Recognition of KhpA by a nanobody

An arginine on one helix of the RNA-binding protein KhpA offers a partner two kinds of contact, a charged tip and a long aliphatic stem. Beside it lie hydrophobic side chains and the edge of a β-strand. This site was the target of a nanobody (VHH), edited stepwise by a script, with the best design so far serving as the template. All structures and effects on binding were computed from a model of the complex, and none was measured.

Target sequence: MGELVEIIAKALVDNPDEVEVNEIEGTQSVIIELKVAEEDMGKIIGKQGRIAKAIRTVVKAAAIKENKRVVVEIIQ

Starting nanobody: DVQLVESGGGSVQAGGSLRLSCAASGKTFSLFAMGWFRQAPGKEREGVAAGSTITGRTYYADSVKGRFTVSLDNAENTVYLQMNSLKPEDTALYYCAAAEGGGILTLAPDFYDYWGQGTQVTVSS

Modelled complex:
């Protein structure tokens, strides 16, 4: 699941080499920590963020398939 | 599905405090985020504060940082908004919202799946 988030983020940000993903998997939930370059933050967190919409689509589908809740959190 | 019921709205003088509550019922086990949004007349709905039901991490709009606190009670499926140092510009209809399955913790309204009916907060000078 984190690998998919990483692929999407790297494909869509301006600084793909600064993308880092860490996945923490529990029995009922998954935490995906996403780090991006500071100048890419607005592209993800903004109201109309195309990258955030792509990530949500994939993560929501994977959450259903694995029967778990998933949160993606942007870290610095 | 999920139903959200807000309470705690009302009228206060500037500088006062209010505490909003939002009780969630239904298939609440699927939620990963809950939050508060507001809409003043003639304005777009805006995010106020949100929290993850998984991590407990919280995000705030810049306009309310240091004055508002969002908290989640996962055992009661309830989210609270403690509003301190209220200003007339905080006057709005306040909505509870929740997101299910998976996604990014955000203050953008488009990412939330369920919405309450709203509770009015009025701050007079």
């Amino acid at each position: 699941m984190g690998e998919l988030v990483e692929i999407i983020a790297k494909a869509l940000v301006d600084n793909p080499d600064e993308v880092e993903v860490n996945e923490i998997e529990g029995t009922q939930s998954v935490i995906i920590e996403l780090k991006v370059a500071e100048e890419d933050m607005g592209k993800i967190i903004g109201k109309q963020g195309r990258i955030a919409k792509a990530i949500r689509t994939v993560v929501k589908a994977a959450a259903i398939k694995e029967n778990k809740r998933v949160v993606v959190e942007i870290i610095q | 599905d999920v139903q959200l019921v807000e309470s705690g709205g009302g009228s206060v003088q500037a500088g006062g405090s209010l505490r909003l509550s939002c009780a969630a019922s239904g298939k609440t086990f699927s939620l990963f985020a809950m939050g508060w949004f507001r809409q003043a007349p003639g304005k777009e709905r805006e995010g106020v504060a949100a929290g993850s039901t998984i991590t407990g991490r919280t995000y705030y709009a810049d306009s309310v940082k240091g004055r508002f606190t969002v908290s989640l009670d996962n055992a009661e499926n309830t989210v609270y908004l403690q509003m301190n140092s209220l200003k007339p510009e905080d006057t709005a209809l306040y909505y509870c919202a929740a997101a299910e399955g998976g996604g990014i913790l955000t203050l953008a309204p488009d990412f939330y799946d369920y919405w309450g009916q709203g509770t009015q907060v009025t701050v007079s000078s």

Residues are numbered sequentially along each chain, not by an antibody scheme, and all edits were in the nanobody. In the starting model, its CDR3 backbone paired with the target strand at Val70 and Val72, while its CDR2 lay against the target's Ile31, Arg69 and Glu73. The helical arginine was the target's Arg56.

1. Our model suggested that R57M with G103V greatly hindered recognition of the target. In the template, Arg57 of CDR2 had rested against the target's Glu73, and Gly103 of CDR3 had made backbone hydrogen bonds with the target's Val70 and Val72. The edited nanobody could not be placed reliably. A branched side chain may have crowded the paired backbones, although the two edits were not separated.

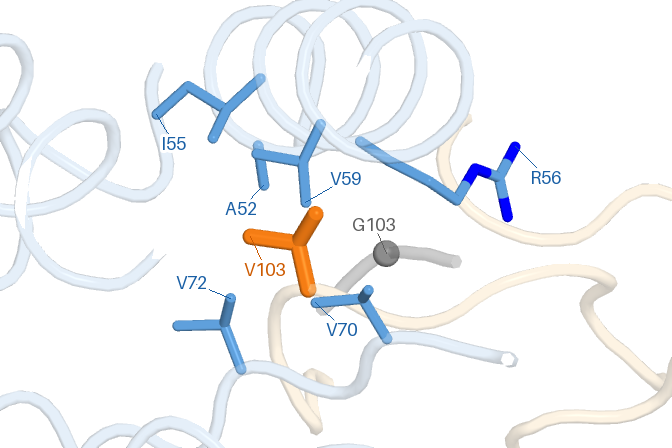
G103V near the target's Val70 and Val72, with the old side chain in gray, the new in orange and target residues in blue. Dashes in these pictures mark polar contacts in a single prediction; the text goes by what most predictions agree on, which may be fewer bonds.

2. Following F32M, the nanobody was predicted to bind more weakly. Phe32 of CDR1 had covered Val71 on the target strand, and with methionine no dependable binding arrangement emerged. Both side chains are hydrophobic, so the breadth and rigidity of the ring probably mattered.

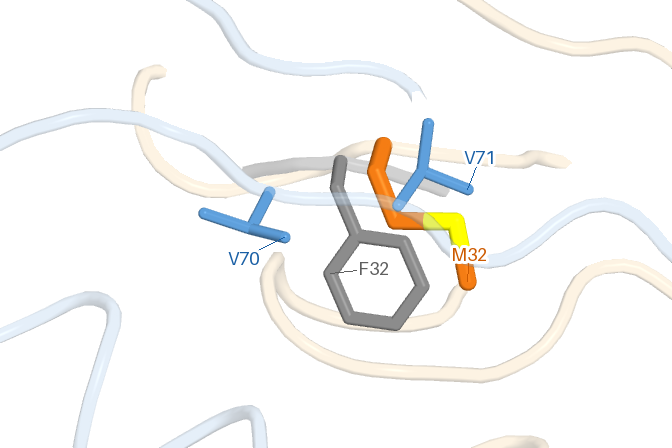
F32M beside the target's Val70 and Val71.

3. R57F and G102W, when placed in the template, shifted predicted binding very unfavorably. The first removed the positive charge beside the target's Glu73. The second put an indole into CDR3 where glycine had only grazed the target's Arg56, Val59, Lys60, Ala63 and Val70. The resulting complex was uncertain, and either ring might have been hard to accommodate.

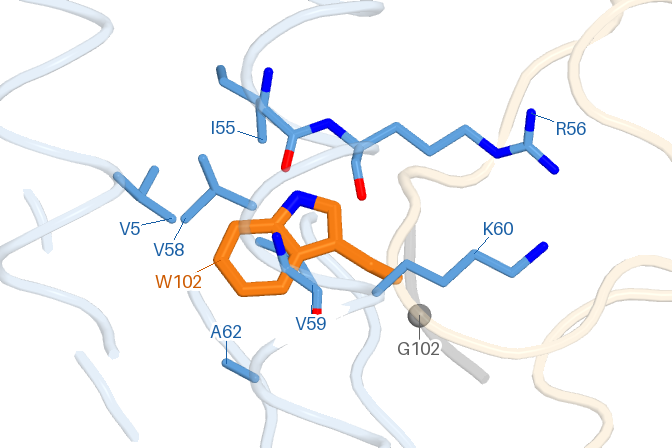
G102W, overlaid on the template's pose, near the target's Arg56, Val59 and Lys60.

4. The model indicated that F32K with F111L hindered recognition. Two aromatic contacts were at stake: Phe32 on the target's Val71, and Phe111 of CDR3 on the target's Ala52, Lys53 and Arg56. No trustworthy pose was found. Lysine is a poor partner for valine, and leucine offers less surface than a ring, so both may have contributed.

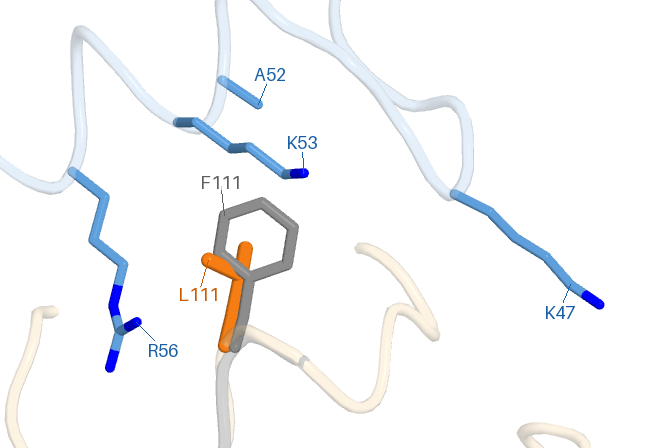
F111L, overlaid on the template's pose, near the target's Ala52, Lys53 and Arg56.

5. After I54E and G102E, the computed binding was weaker. Ile54 of CDR2 had nestled among the target's Ser29, Ile31, Arg69, Val70 and Val71, whereas glutamate made only a backbone hydrogen bond to Arg69. Glu102 formed salt bridges with the target's Arg56 and Lys60, but the nanobody shifted, and its Leu31, Phe32 and Thr53 lost their strand contacts. The new ion pairs apparently did not repay the lost packing.

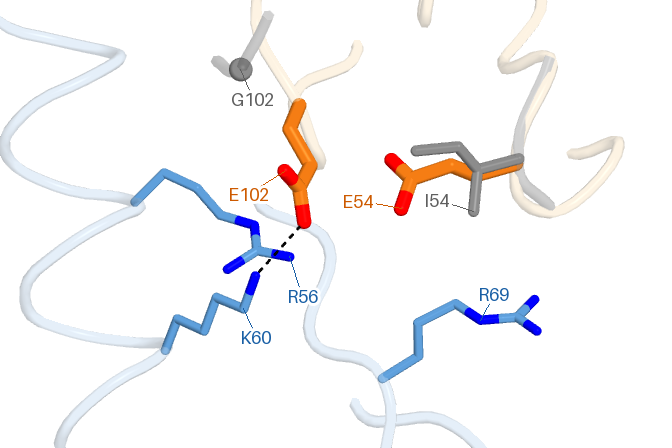
I54E and G102E near the target's Arg56, Lys60 and Arg69, with the old nanobody overlaid on the new pose.

6. Introduced into the template, F29L and G103P moved predicted binding sharply downward. Phe29 of CDR1 had scarcely reached the target's Arg69, while Gly103 had been central to the strand pairing. The complex could not be modelled with confidence. Proline is the likelier cause, since it lacks an amide hydrogen and constrains the backbone.

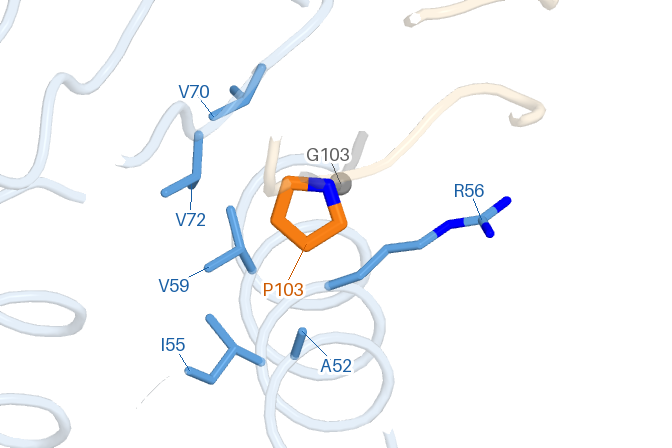
G103P near the target's Val70 and Val72.

7. Our model suggested that S30T with R57A did not appreciably affect recognition, and the template was retained. In CDR1, threonine brushed the target's Arg69 as serine had. Ala57 gave up most of the contact with the target's Glu73. Arginine therefore seemed dispensable in this template, which points toward the CDR3 edits in designs 1 and 3, though larger replacements at 57 need not behave like alanine.

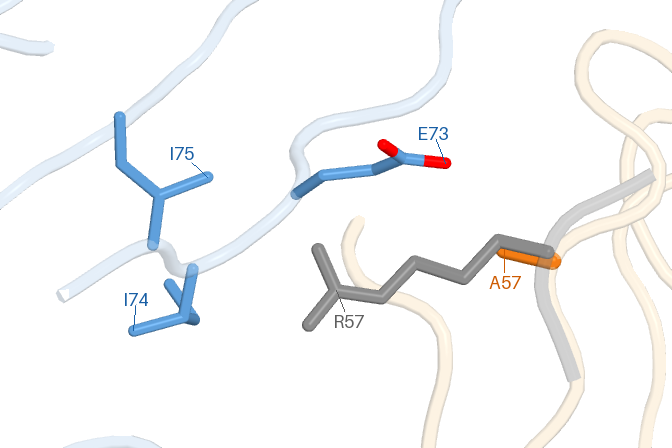
R57A beside the target's Glu73, Ile74 and Ile75.

8. With L31W and T53N, the nanobody was expected to bind much more weakly. Both original residues had been hydrogen bonded to the target's Arg69, Leu31 of CDR1 through its backbone and Thr53 from CDR2. The design had no well-defined pose. Added bulk or altered polar geometry could have disturbed this corner, but the contacts did not show which.

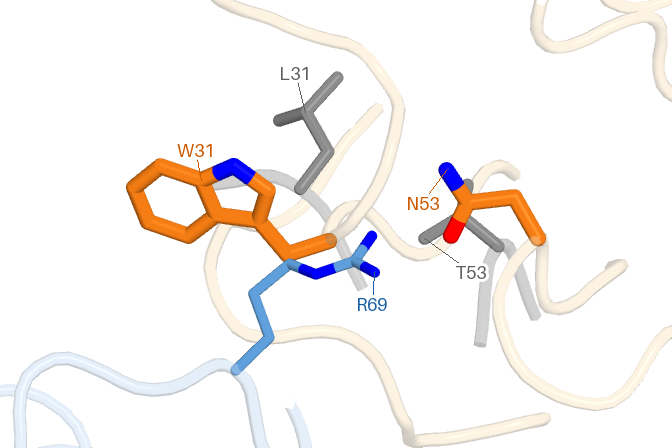
L31W and T53N, overlaid on the template's pose, around the target's Arg69.

9. F111E, when placed in the template, shifted predicted binding very favorably, and this design became the new template. Phenylalanine had spanned the target's Ala52, Lys53 and Arg56. Glutamate kept the packing on Arg56 and added a salt bridge, plausibly satisfying both stem and tip. Elsewhere, the nanobody's Ser52 gained a hydrogen bond to the target's Glu73, its Tyr59 reached the target's Ile45, and its Glu100 backbone bonded to the target's Lys60, although its Ile54 left the target's Val70.

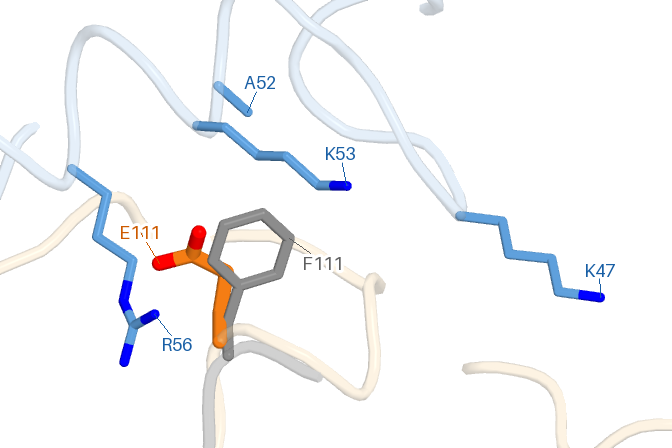
F111E beside the target's Ala52, Lys53 and Arg56.

10. According to the model, G102N with G103L severely hindered recognition. The two CDR3 glycines had let the loop skim the target's Val59, Lys60 and Ala63 and pair with its strand. Without them, the nanobody's position was unresolved. This was the third design in which a large predicted loss accompanied the replacement of Gly103, suggesting little room there.

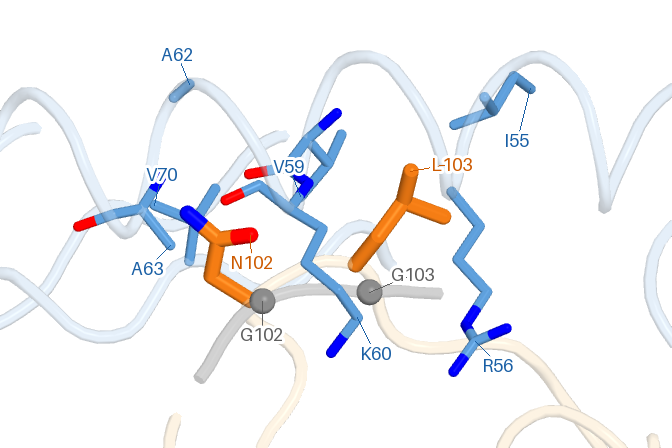
G102N and G103L, overlaid on the template's pose, near the target's Val59, Lys60, Ala63 and Val70.

11. Following T53Y, predicted binding was far weaker. Thr53 had made a hydrogen bond to the target's Arg69, and the tyrosine design yielded no credible pose. Tyrosine also carries a hydroxyl, but on a much larger frame, which probably did not fit this part of CDR2.

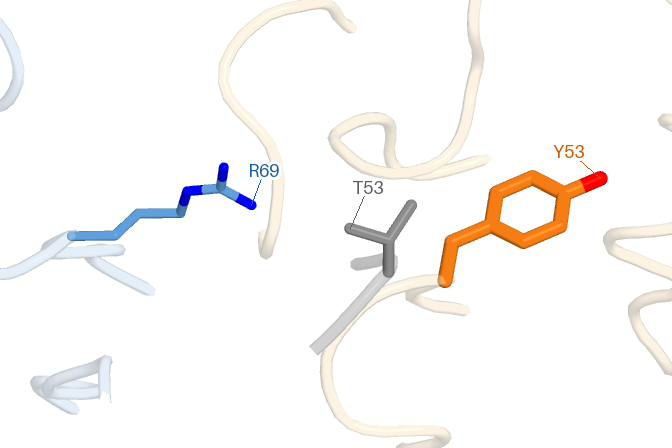
T53Y next to the target's Arg69.

12. Y59V and D110A, made together in the template, shifted computed binding unfavorably. Tyr59 of CDR2 had lain against the target's Ile45 and Ile74 and hydrogen bonded to the Ile74 backbone. Valine, shorter and without a hydroxyl, retained only the Ile45 contact. In CDR3, Ala110 lost the hydrogen bond that aspartate had made to the target's Gln48. Either loss could account for the result.

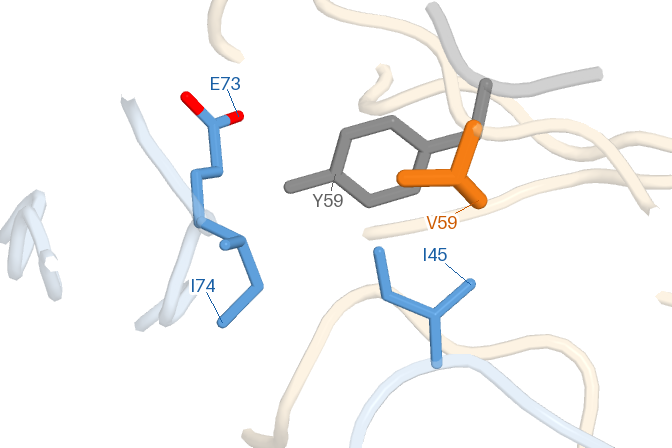
Y59V near the target's Ile45 and Ile74.

13. Our model suggested that F32W with T55R hindered recognition. Tryptophan still covered the target's Val71. In CDR2, Arg55 kept threonine's packing on the target's Ile31 and Glu73, and exchanged a hydrogen bond for salt bridges with the target's Glu33 and Glu73. However, the nanobody's Ser52, Tyr59 and Glu100 each lost a hydrogen bond. The larger residues may have displaced their neighbors, offsetting the charge pairing.

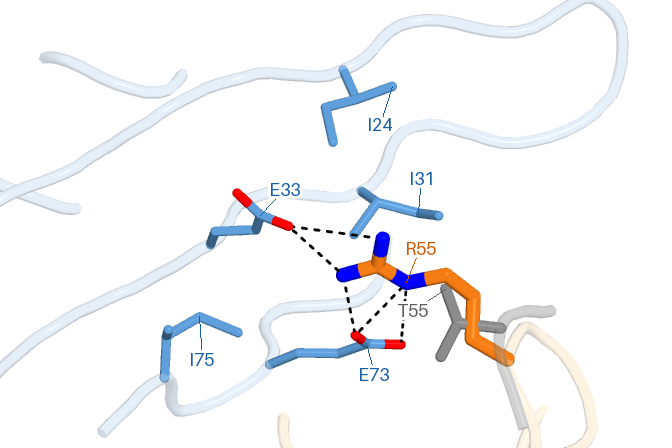
T55R near the target's Ile31, Glu33 and Glu73.

14. After L105I and T106V, the nanobody was predicted to bind more strongly, and both CDR3 edits entered the template. Ile105 preserved the backbone bond to the target's Val72 and packed on Val71, where leucine had packed on Glu73. Thr106 had touched only the target's Ile45, while valine also met Ile44 and Ala52. Isoleucine's preference for strands and valine's extra methyl in place of a hydroxyl may both have helped. The nanobody's Arg57 also gained a salt bridge with the target's Glu33, while its Thr53 lost the bond to the target's Arg69.

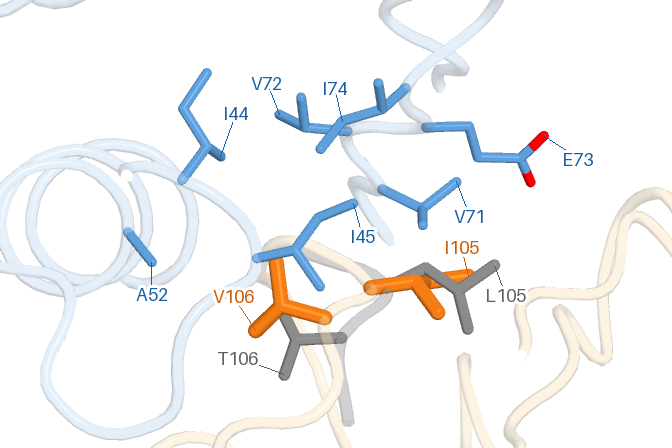
L105I and T106V among the target's Ile44, Ile45, Ala52, Val71 and Val72.

15. Y59G, placed alone in the template, shifted predicted binding very unfavorably. Tyrosine had both packed on the target's Ile74 and bonded to its backbone, whereas glycine made no lasting contact. The nanobody's nearby Ser52 and Arg57 also lost interactions, and a restored bond from its Thr53 did not compensate. Together with design 12, this suggested that the tyrosine steadied CDR2 on the target.

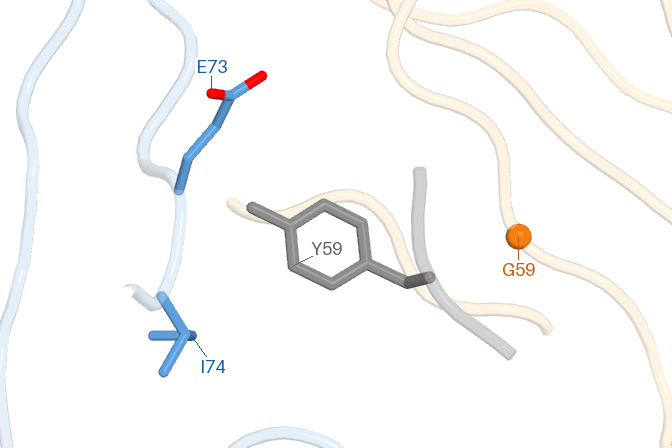
Y59G beside the target's Glu73 and Ile74.

16. The model indicated that G103S with E111Q strongly hindered recognition. Ser103 kept the backbone bond to the target's Val72 but lost that to Val70. Gln111 still leaned on the target's Arg56, without the salt bridge or the Ala52 contact. The nanobody's Leu31 and Ile54 also withdrew from the target's Arg69. Even a small side chain at 103 seemed to disturb the pairing, though the lost charge may have shared the cost.

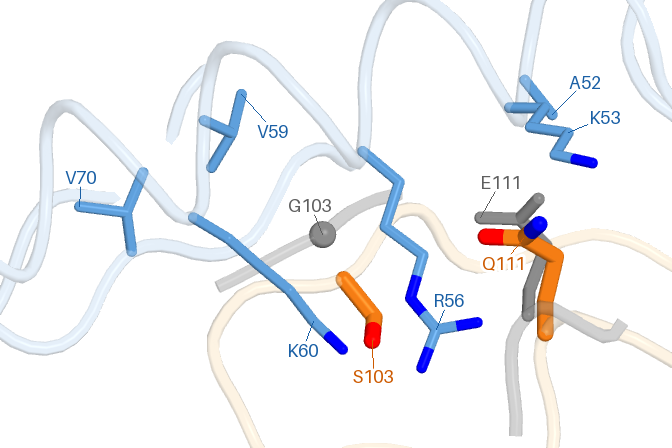
G103S and E111Q near the target's Ala52, Arg56 and Val70.

17. Following V106T and E111D, binding was expected to be weaker. Restoring threonine forfeited the contacts with the target's Ile44 and Ala52, leaving only Ile45. Aspartate kept the salt bridge with the target's Arg56 but, being one methylene shorter than glutamate, no longer packed on Arg56 or Ala52. Both edits removed nonpolar contact, so charge alone seemed insufficient.

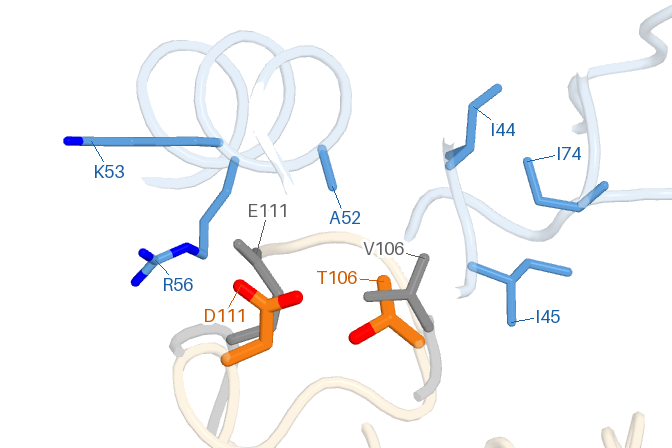
V106T and E111D near the target's Ile44, Ile45, Ala52 and Arg56.

18. G102K and E111F, when placed in the template, shifted predicted binding favorably, and both were kept. Where glycine had made only glancing contact, Lys102 lay along the target's Ala63, Glu66 and Val70 and hydrogen bonded to the Glu66 backbone. Phe111 gave up the salt bridge but again covered the target's Ala52, Lys53 and Arg56. The nanobody's Tyr59 also reached the target's Met41. Since glutamate had outperformed phenylalanine in design 9, lysine may have supplied the gain, but it was never tested alone.

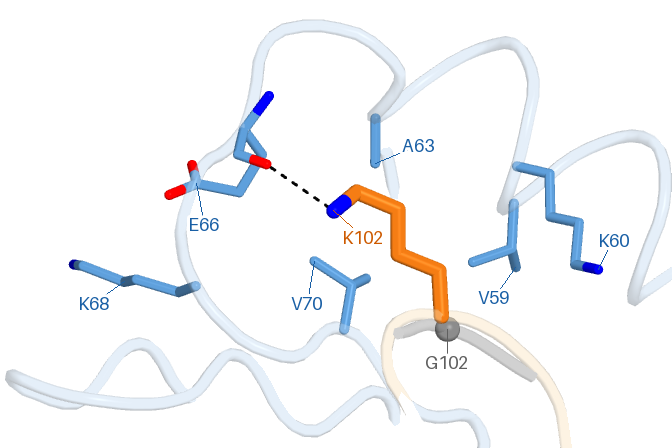
G102K near the target's Ala63, Glu66 and Val70.

Design 18 was the best overall, with a confidently modelled interface and predicted binding far stronger than at the start. It differed from the starting nanobody by G102K, L105I and T106V, position 111 having returned to phenylalanine.

Final nanobody: DVQLVESGGGSVQAGGSLRLSCAASGKTFSLFAMGWFRQAPGKEREGVAAGSTITGRTYYADSVKGRFTVSLDNAENTVYLQMNSLKPEDTALYYCAAAEGKGIIVLAPDFYDYWGQGTQVTVSS

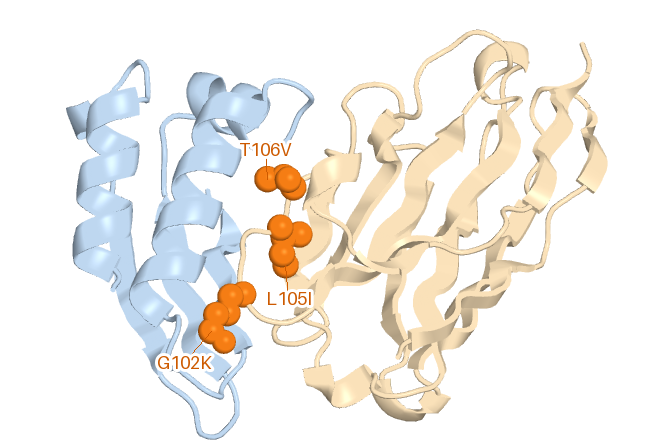
The final complex, with the target in pale blue, the nanobody in pale orange and side chains that differ from the start as orange spheres.

The predictions favored a nanobody whose CDR3 backbone paired with the target's Val70 and Val72, with glycine at 103. Around this pairing they favored branched hydrophobic residues: Ile104 against the target's Ala52, Ile55 and Ile74, Ile105 over its Val71, and Val106 against its Ile44 and Ile45. Position 102 accommodated the long, flexible lysine. At 111, the preferred side chains were large enough to pack on the target's Arg56, either glutamate with its salt bridge or phenylalanine with its broader surface.

Outside CDR3, the models favored Phe32 on the target's Val71, hydrophobic Ile54 by the target's Ile31, compact threonines at 53 and 55, and Tyr59 reaching the target's Ile74. They disfavored a bulky ring at 53, methionine at 32 and removal of the tyrosine at 59. Every design that replaced Gly103 also fared much worse, though always alongside a second edit, and added salt bridges brought no predicted benefit when they came at the expense of existing packing and hydrogen bonds.